# Design review: a nanobody against a Methylobacterium DUF6894 protein

A glycine, leaving a gap among the side chains of a helix, marks the binding site on this DUF6894 domain-containing protein from Methylobacterium. Nonpolar strand residues and an acidic loop also line the site.

Target sequence: MPRYFLNLRDRDGLHLDPDGDEFGGLDDLRDEVMIGVKQIVANALVSGSTLSDALDRSFEIIDEAGETVLTVPFSEGVATNTKR

Starting nanobody: QVQLQESGGGLVQAGGSLRLSCTTSGFTSRMYMYSWFRQAPGEEREFVGAIMRFGHDTYYADSVKGRFTISRDNAKNTFYLQMNSLKTEDTAVYYCAAARKFGFLFSDPEGPIYWGQGTQVTVSS

This is the structural model for those sequences.
Amino acid sequence: MPRYFLNLRDRDGLHLDPDGDEFGGLDDLRDEVMIGVKQIVANALVSGSTLSDALDRSFEIIDEAGETVLTVPFSEGVATNTKR
Amino acid sequence: QVQLQESGGGLVQAGGSLRLSCTTSGFTSRMYMYSWFRQAPGEEREFVGAIMRFGHDTYYADSVKGRFTISRDNAKNTFYLQMNSLKTEDTAVYYCAAARKFGFLFSDPEGPIYWGQGTQVTVSS
Repeated sequence: MPRYFLNLRDRDGLHLDPDGDEFGGLDDLRDEVMIGVKQIVANALVSGSTLSDALDRSFEIIDEAGETVLTVPFSEGVATNTKR
Repeated sequence: QVQLQESGGGLVQAGGSLRLSCTTSGFTSRMYMYSWFRQAPGEEREFVGAIMRFGHDTYYADSVKGRFTISRDNAKNTFYLQMNSLKTEDTAVYYCAAARKFGFLFSDPEGPIYWGQGTQVTVSS
């Protein structure tokens, strides 16, 4: 299974994912990332962050070759219906 | 398949410090949230704090804010709870936990939460 690195960009910069994870392909990766974004935003809101600050982040995802394969703004991730 | 093991518990005087460790092993793929909970005798397990795998965001219960710090060391598959300015009300069994979905701020979120066995922290006056 391909390995992807889920790097997180916020106002402080780009935080690298040193290990990555294996996924069943780009569709599997996208579905999991959309769930993950919802979880991260919910944690931030419950912990007192504003919605604006919680959403001012993105995943910048690279493959093992170092190529960007997916960029997900958190605002898009929370708006996407991922329940299946 | 996933195993969590706490260490570092013990007896400490009020005002003192203690550092707990939680080592993760097994199939840790897609593990997003690493957290600490505690349970005093006769009480329900309560959230202490959490660290997100991505971006190192941390979250804390109001009762421990400013005194406890969570950190993670990916190279050692270990995350930590640094407890400073300890109070007698911090006495509890401390559990580390990890989740692939929301679990630490909501009871019984979708998806499994994995728990360690617990380590006793006793704060004497």

All structures and outcomes here were computed from models of the interface, not measured. Numbering is sequential along each chain, with no antibody scheme, and residues are the binder's unless marked as the target's. Each round mutated the incumbent, the best design so far.

## Methionine 33 to glycine, glycine 55 to glutamate

Changing methionine 33 to glycine in CDR1 and glycine 55 to glutamate in CDR2 greatly reduced predicted binding. Met33 had only grazed target Asn43, and Gly55 target Leu8 and His15. No reliable pose emerged. Such light contacts hardly explain the loss, though exchanging glycines may have disturbed the loops.

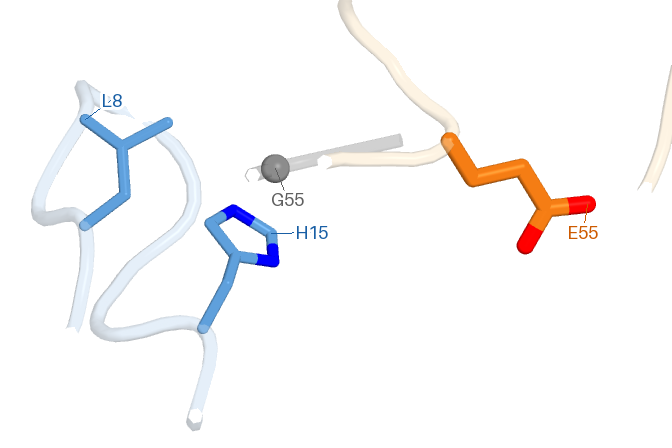
Glycine 55 to glutamate, overlaid on the earlier pose, with the old residue gray, the new orange, and target Leu8 and His15 blue. The close-ups each come from a single predicted structure, whose polar contacts are dashed; a bond that most other predictions lack is treated as absent in the text.

## Tyrosine 59 to leucine, phenylalanine 104 to serine

Tyrosine 59 to leucine with phenylalanine 104 to serine ranked worse. Tyr59 in CDR2 had rested against target Asn43 and Ser47, and Phe104 in CDR3 against the same asparagine. Without both rings, the binder could not be placed reliably.

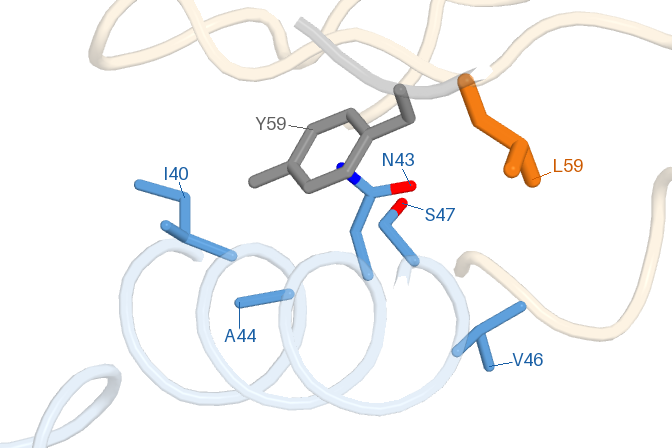
Tyrosine 59 to leucine, near target Asn43, Ala44 and Ser47.

## Phenylalanine 104 to aspartate

Alone, phenylalanine 104 to aspartate reduced predicted binding. The contact with target Asn43 disappeared, and the binder shifted, moving hydrogen bonds from Ser29 and Arg30 off target Asp21 and onto target Glu32. Added negative charge may suit this acidic target poorly.

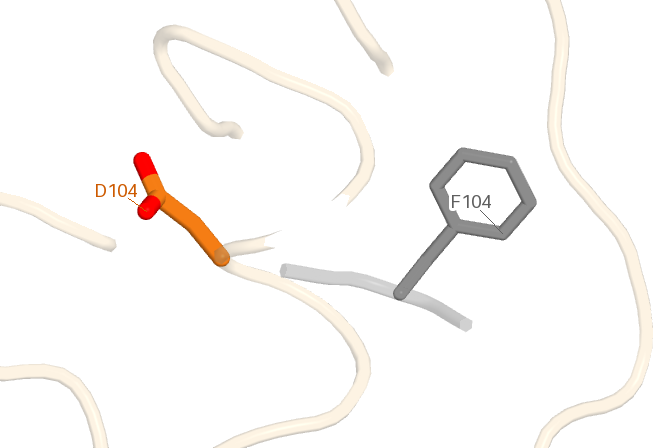
Phenylalanine 104 to aspartate, with the old binder overlaid on the new pose.

## Aspartate 57 to glutamate, phenylalanine 104 to methionine

The design ranked worse with aspartate 57 to glutamate and phenylalanine 104 to methionine. The longer CDR2 acid kept the salt bridge to target Arg57, but Met104 found no lasting partner. The pose moved, breaking CDR1 hydrogen bonds to target Asp21.

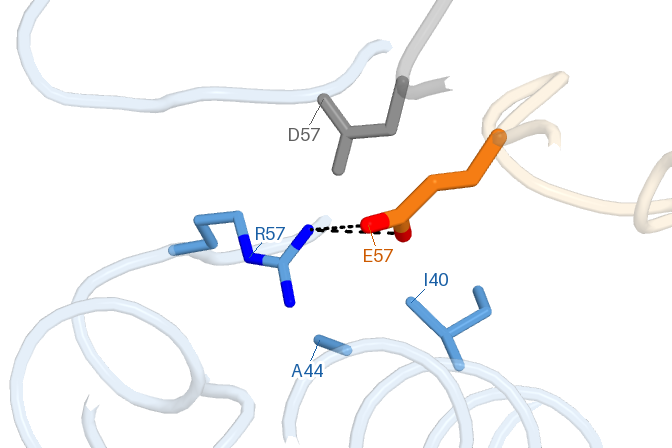
Aspartate 57 to glutamate, beside target Ile40, Ala44 and Arg57.

## Phenylalanine 54 to serine, tyrosine 59 to asparagine

Predicted binding fell sharply with phenylalanine 54 to serine and tyrosine 59 to asparagine. Phe54 had nestled among target Leu6, Leu8, Asp17 and Phe59, while Tyr59 lay against the helix. Small polar groups probably could not replace these CDR2 rings, and no dependable pose remained.

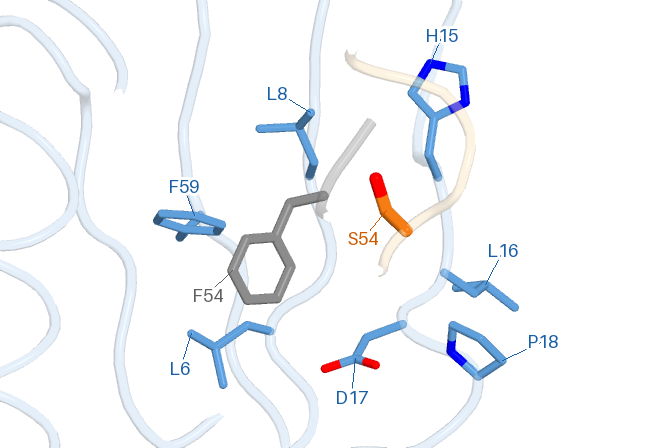
Phenylalanine 54 to serine, among target Leu6, Leu8, Asp17 and Phe59.

## Phenylalanine 54 to tryptophan, phenylalanine 102 to serine

Phenylalanine 54 to tryptophan with phenylalanine 102 to serine ranked better, and both were carried forward. Trp54 retained target Leu6 and Phe59, reached target Phe23, Glu32 and Gly36, and hydrogen-bonded to target Asp21. In CDR3, Ser102 gave up the ring's packing against target Gln39 and Ile40. The binder shifted, settling Tyr32 over target Ile35 and Gly36. Removing bulk may have allowed that fit, but neither mutation was tested alone.

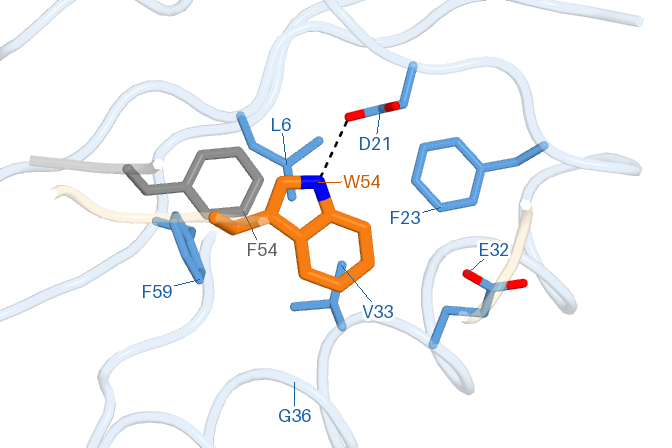
Phenylalanine 54 to tryptophan, among target Leu6, Asp21, Phe23, Gly36 and Phe59.

## Histidine 56 to valine, phenylalanine 106 to valine

Histidine 56 to valine and phenylalanine 106 to valine left predicted binding about unchanged, so the incumbent stayed. Val56 in CDR2 kept target His15 but lost target Leu8. Val106 in CDR3 lost target Val46 and Ser47 while preserving its packing and backbone hydrogen bond with target Asn43. New contacts in the shifted pose may have compensated.

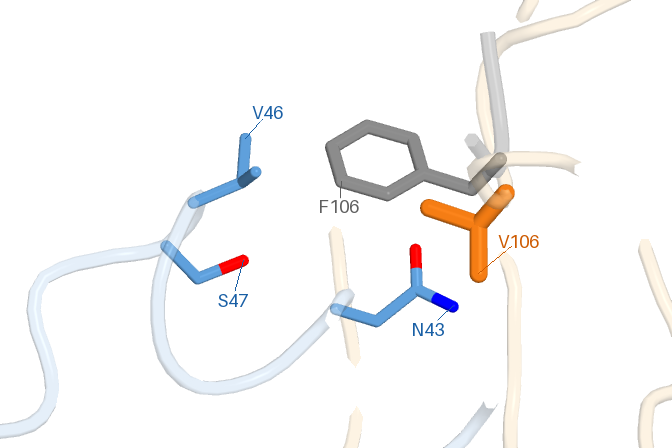
Phenylalanine 106 to valine, beside target Asn43, Val46 and Ser47.

## Tyrosine 59 to isoleucine

The single mutation tyrosine 59 to isoleucine ranked far worse. Tyr59 had covered target Asn43, Ala44 and Ser47 and hydrogen-bonded to that alanine's backbone. Isoleucine offers neither the flat ring nor the hydroxyl, which may explain why its pose was uncertain.

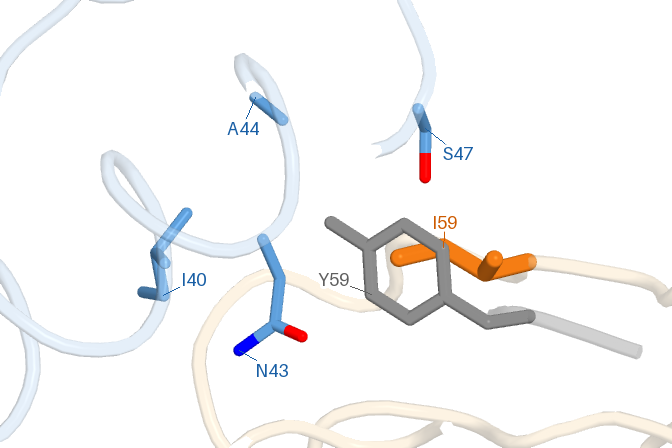
Tyrosine 59 to isoleucine, near target Asn43, Ala44 and Ser47.

## Serine 29 to glycine, tyrosine 32 to tryptophan

In CDR1, serine 29 to glycine with tyrosine 32 to tryptophan reduced predicted binding. Ser29 had little contact to lose. Trp32 reached target Leu6 and Phe59, while Trp54 lost target Asp21 and Phe23 in the altered pose. The two large rings may have competed for one patch.

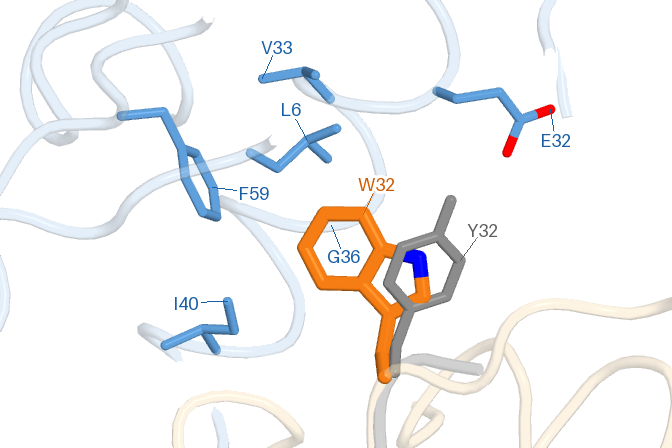
Tyrosine 32 to tryptophan near target Leu6, Gly36, Ile40 and Phe59, with the old binder overlaid on the new pose.

## Methionine 52 to aspartate, leucine 105 to asparagine

Combining methionine 52 to aspartate with leucine 105 to asparagine ranked far worse. Met52 in CDR2 had leaned on target Ile40 and Asn43, and Leu105 in CDR3 on target Val46. Neither polar replacement held a contact and the binder moved, suggesting that this helix face prefers nonpolar partners here.

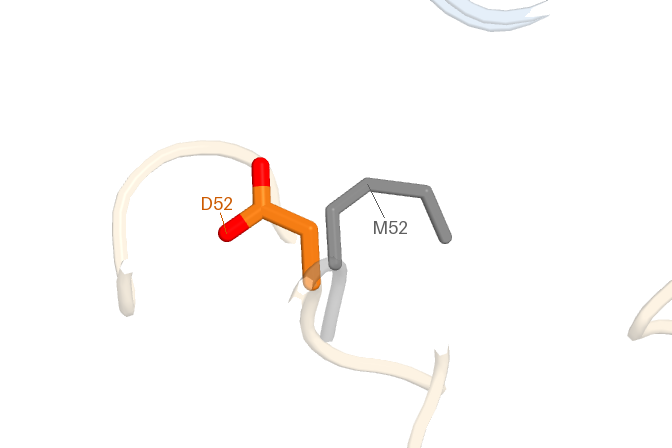
Methionine 52 to aspartate, with the old binder overlaid on the new pose.

## Tryptophan 54 to phenylalanine, glycine 103 to tyrosine

Predicted binding improved with tryptophan 54 to phenylalanine and glycine 103 to tyrosine, giving a new incumbent. The restored Phe54 sat against target Leu6, Phe23 and Phe59. Tyr103 made no stable contact, and backbone hydrogen bonding to target Gln39 passed from residues 103 and 104 to Ser102. The contacts do not readily explain the gain; CDR3 shape may have contributed.

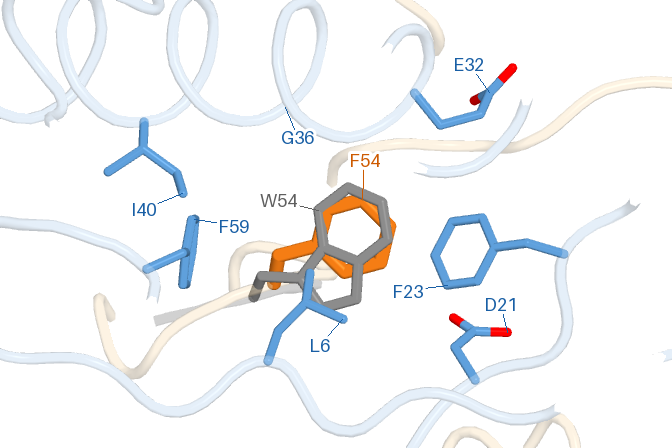
Tryptophan 54 to phenylalanine, among target Leu6, Phe23 and Phe59.

## Serine 102 to tyrosine, phenylalanine 106 to tyrosine

Serine 102 to tyrosine plus phenylalanine 106 to tyrosine greatly reduced predicted binding. Tyr102 gained packing against target Gly36, Gln39 and Ile40, but Tyr32 lost its seat on that stretch of helix, perhaps displaced by the new ring. Tyr106 also lost hold of target Asn43 and Ser47.

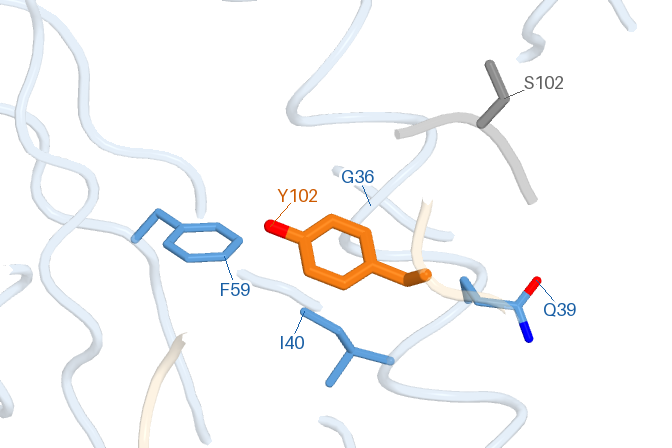
Serine 102 to tyrosine near target Gly36, Gln39 and Ile40, with the old binder overlaid on the new pose.

## Tyrosine 32 to phenylalanine, phenylalanine 106 to valine

With tyrosine 32 to phenylalanine and phenylalanine 106 to valine, the design ranked far worse and had no trustworthy pose. Tyr32 had hydrogen-bonded to target Glu32, and Phe106 had touched target Asn43 and Ser47. Val106 was tolerated in an earlier round, so the missing hydroxyl is the likelier cause, although the backgrounds differed.

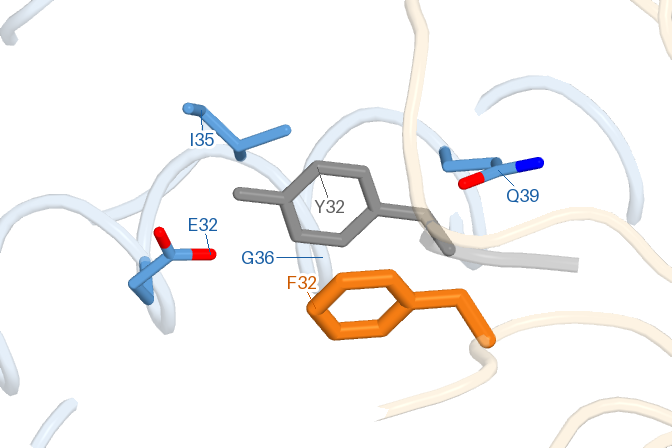
Tyrosine 32 to phenylalanine, beside target Glu32, Ile35, Gly36 and Gln39.

## Aspartate 57 to glutamate, lysine 101 to glutamine

Pairing aspartate 57 to glutamate with lysine 101 to glutamine reduced predicted binding. Glu57 again bridged to target Arg57, but Tyr59 lost its bond to target Ala44. Gln101 in CDR3 merely brushed target Gln39, whereas lysine had bonded to the backbone of target Arg84. Either mutation could have been responsible.

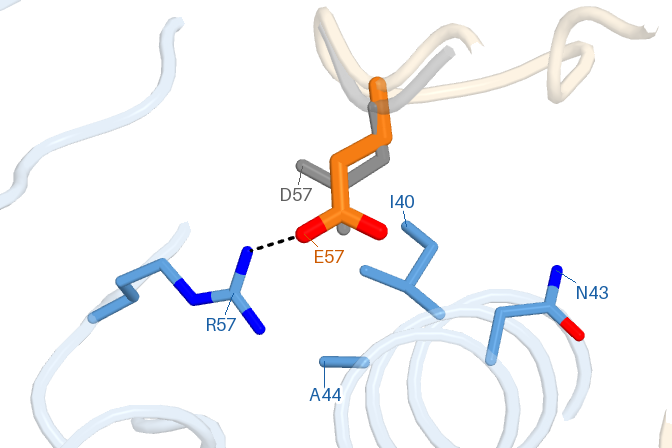
Aspartate 57 to glutamate, near target Asn43, Ala44 and Arg57.

## Phenylalanine 54 to leucine, lysine 101 to arginine

Phenylalanine 54 to leucine with lysine 101 to arginine ranked far worse. Leu54 kept target Leu6 but missed target Phe23 and Phe59. Arg101 traded the bond to target Arg84 for a salt bridge to target Glu32, which apparently could not offset the lost aromatic packing.

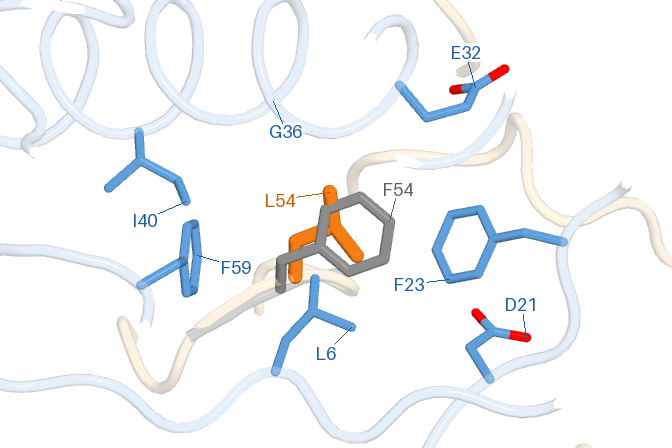
Phenylalanine 54 to leucine, among target Leu6, Phe23 and Phe59.

## Phenylalanine 104 to histidine

Changing phenylalanine 104 to histidine improved predicted binding, and the mutation was kept. Phe104 had by then only skimmed target Gln39 and Asn43, and His104 made no persistent contact. The benefit was probably indirect: Tyr32 gained a hydrogen bond to the backbone of target Glu32, and Leu105 reached target Asn43.

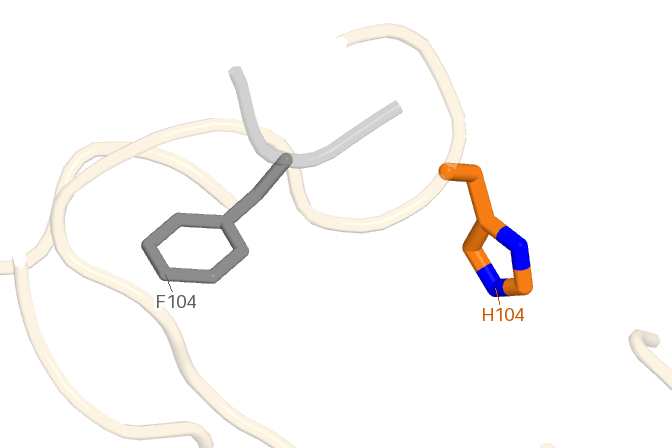
Phenylalanine 104 to histidine, with the old binder overlaid on the new pose.

## Tyrosine 32 to proline, leucine 105 to isoleucine

Predicted binding dropped steeply with tyrosine 32 to proline and leucine 105 to isoleucine. Tyr32 had spanned the target helix from Glu32 to Gln39, and Leu105 had met target Asn43 and Val46. No reliable pose survived. Proline, which removes the phenol and constrains the backbone, seems the more disruptive change.

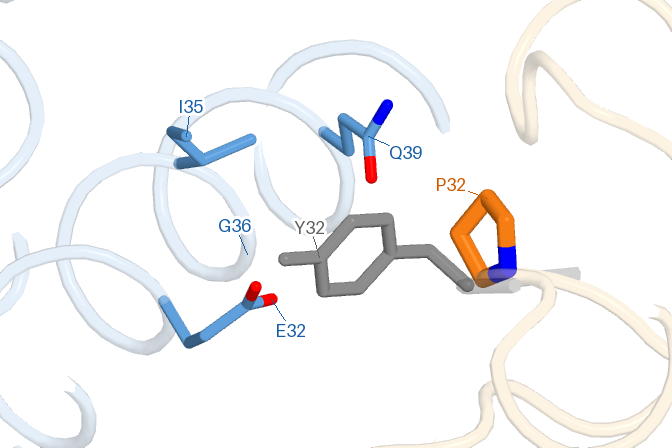
Tyrosine 32 to proline, beside target Glu32, Ile35, Gly36 and Gln39.

## Tyrosine 59 to phenylalanine

On its own, tyrosine 59 to phenylalanine ranked far worse. The ring still lay against target Asn43 and Ser47, but the hydrogen bond to the backbone of target Ala44 vanished, and Leu105 lost its helix contacts. Only a hydroxyl was removed, which suggests that its bond secured this end of the interface.

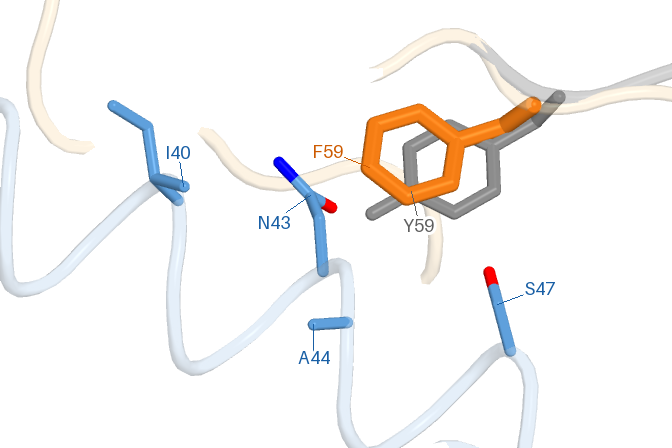
Tyrosine 59 to phenylalanine, near target Asn43, Ala44 and Ser47.

## The best design and what the target wants

The best design carried phenylalanine 102 to serine, glycine 103 to tyrosine and phenylalanine 104 to histidine. It ranked far better than the start, with a confidently predicted interface.

Final sequence: QVQLQESGGGLVQAGGSLRLSCTTSGFTSRMYMYSWFRQAPGEEREFVGAIMRFGHDTYYADSVKGRFTISRDNAKNTFYLQMNSLKTEDTAVYYCAAARKSYHLFSDPEGPIYWGQGTQVTVSS

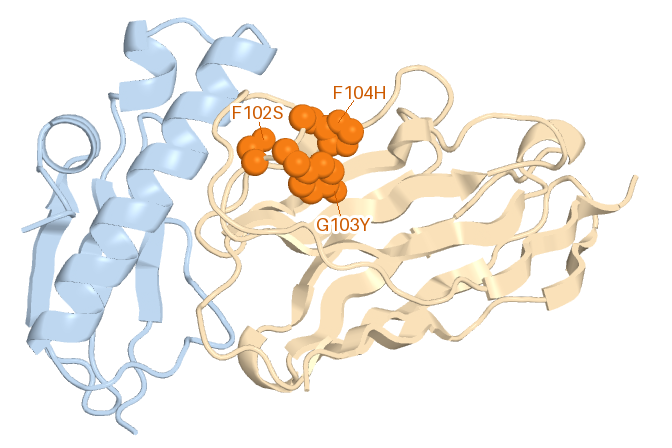
The final complex, with the target pale blue, the binder pale orange, and side chains differing from the start as orange spheres.

The predictions favor aromatic anchors in CDR1 and CDR2: Tyr32 lying over target Gly36 and bonding to target Glu32, phenylalanine or tryptophan at 54 against target Leu6, Phe23 and Phe59, and Tyr59 with its hydroxyl on the backbone of target Ala44. Only the last was tested by single mutations. Around them, the models favor nonpolar Met52 and Leu105 on the helix, and they retained Arg30 and Arg53 facing target acids and Asp57 facing target Arg57.

In CDR3, they favor a small residue at 102, its backbone bonding to target Gln39, followed by Tyr103 and His104, which seem to act indirectly. They disfavor shrinking the anchors, removing their hydroxyls, placing aspartate at 52 or 104, and adding bulk at 32 or 102 that competes for surface an anchor already covers.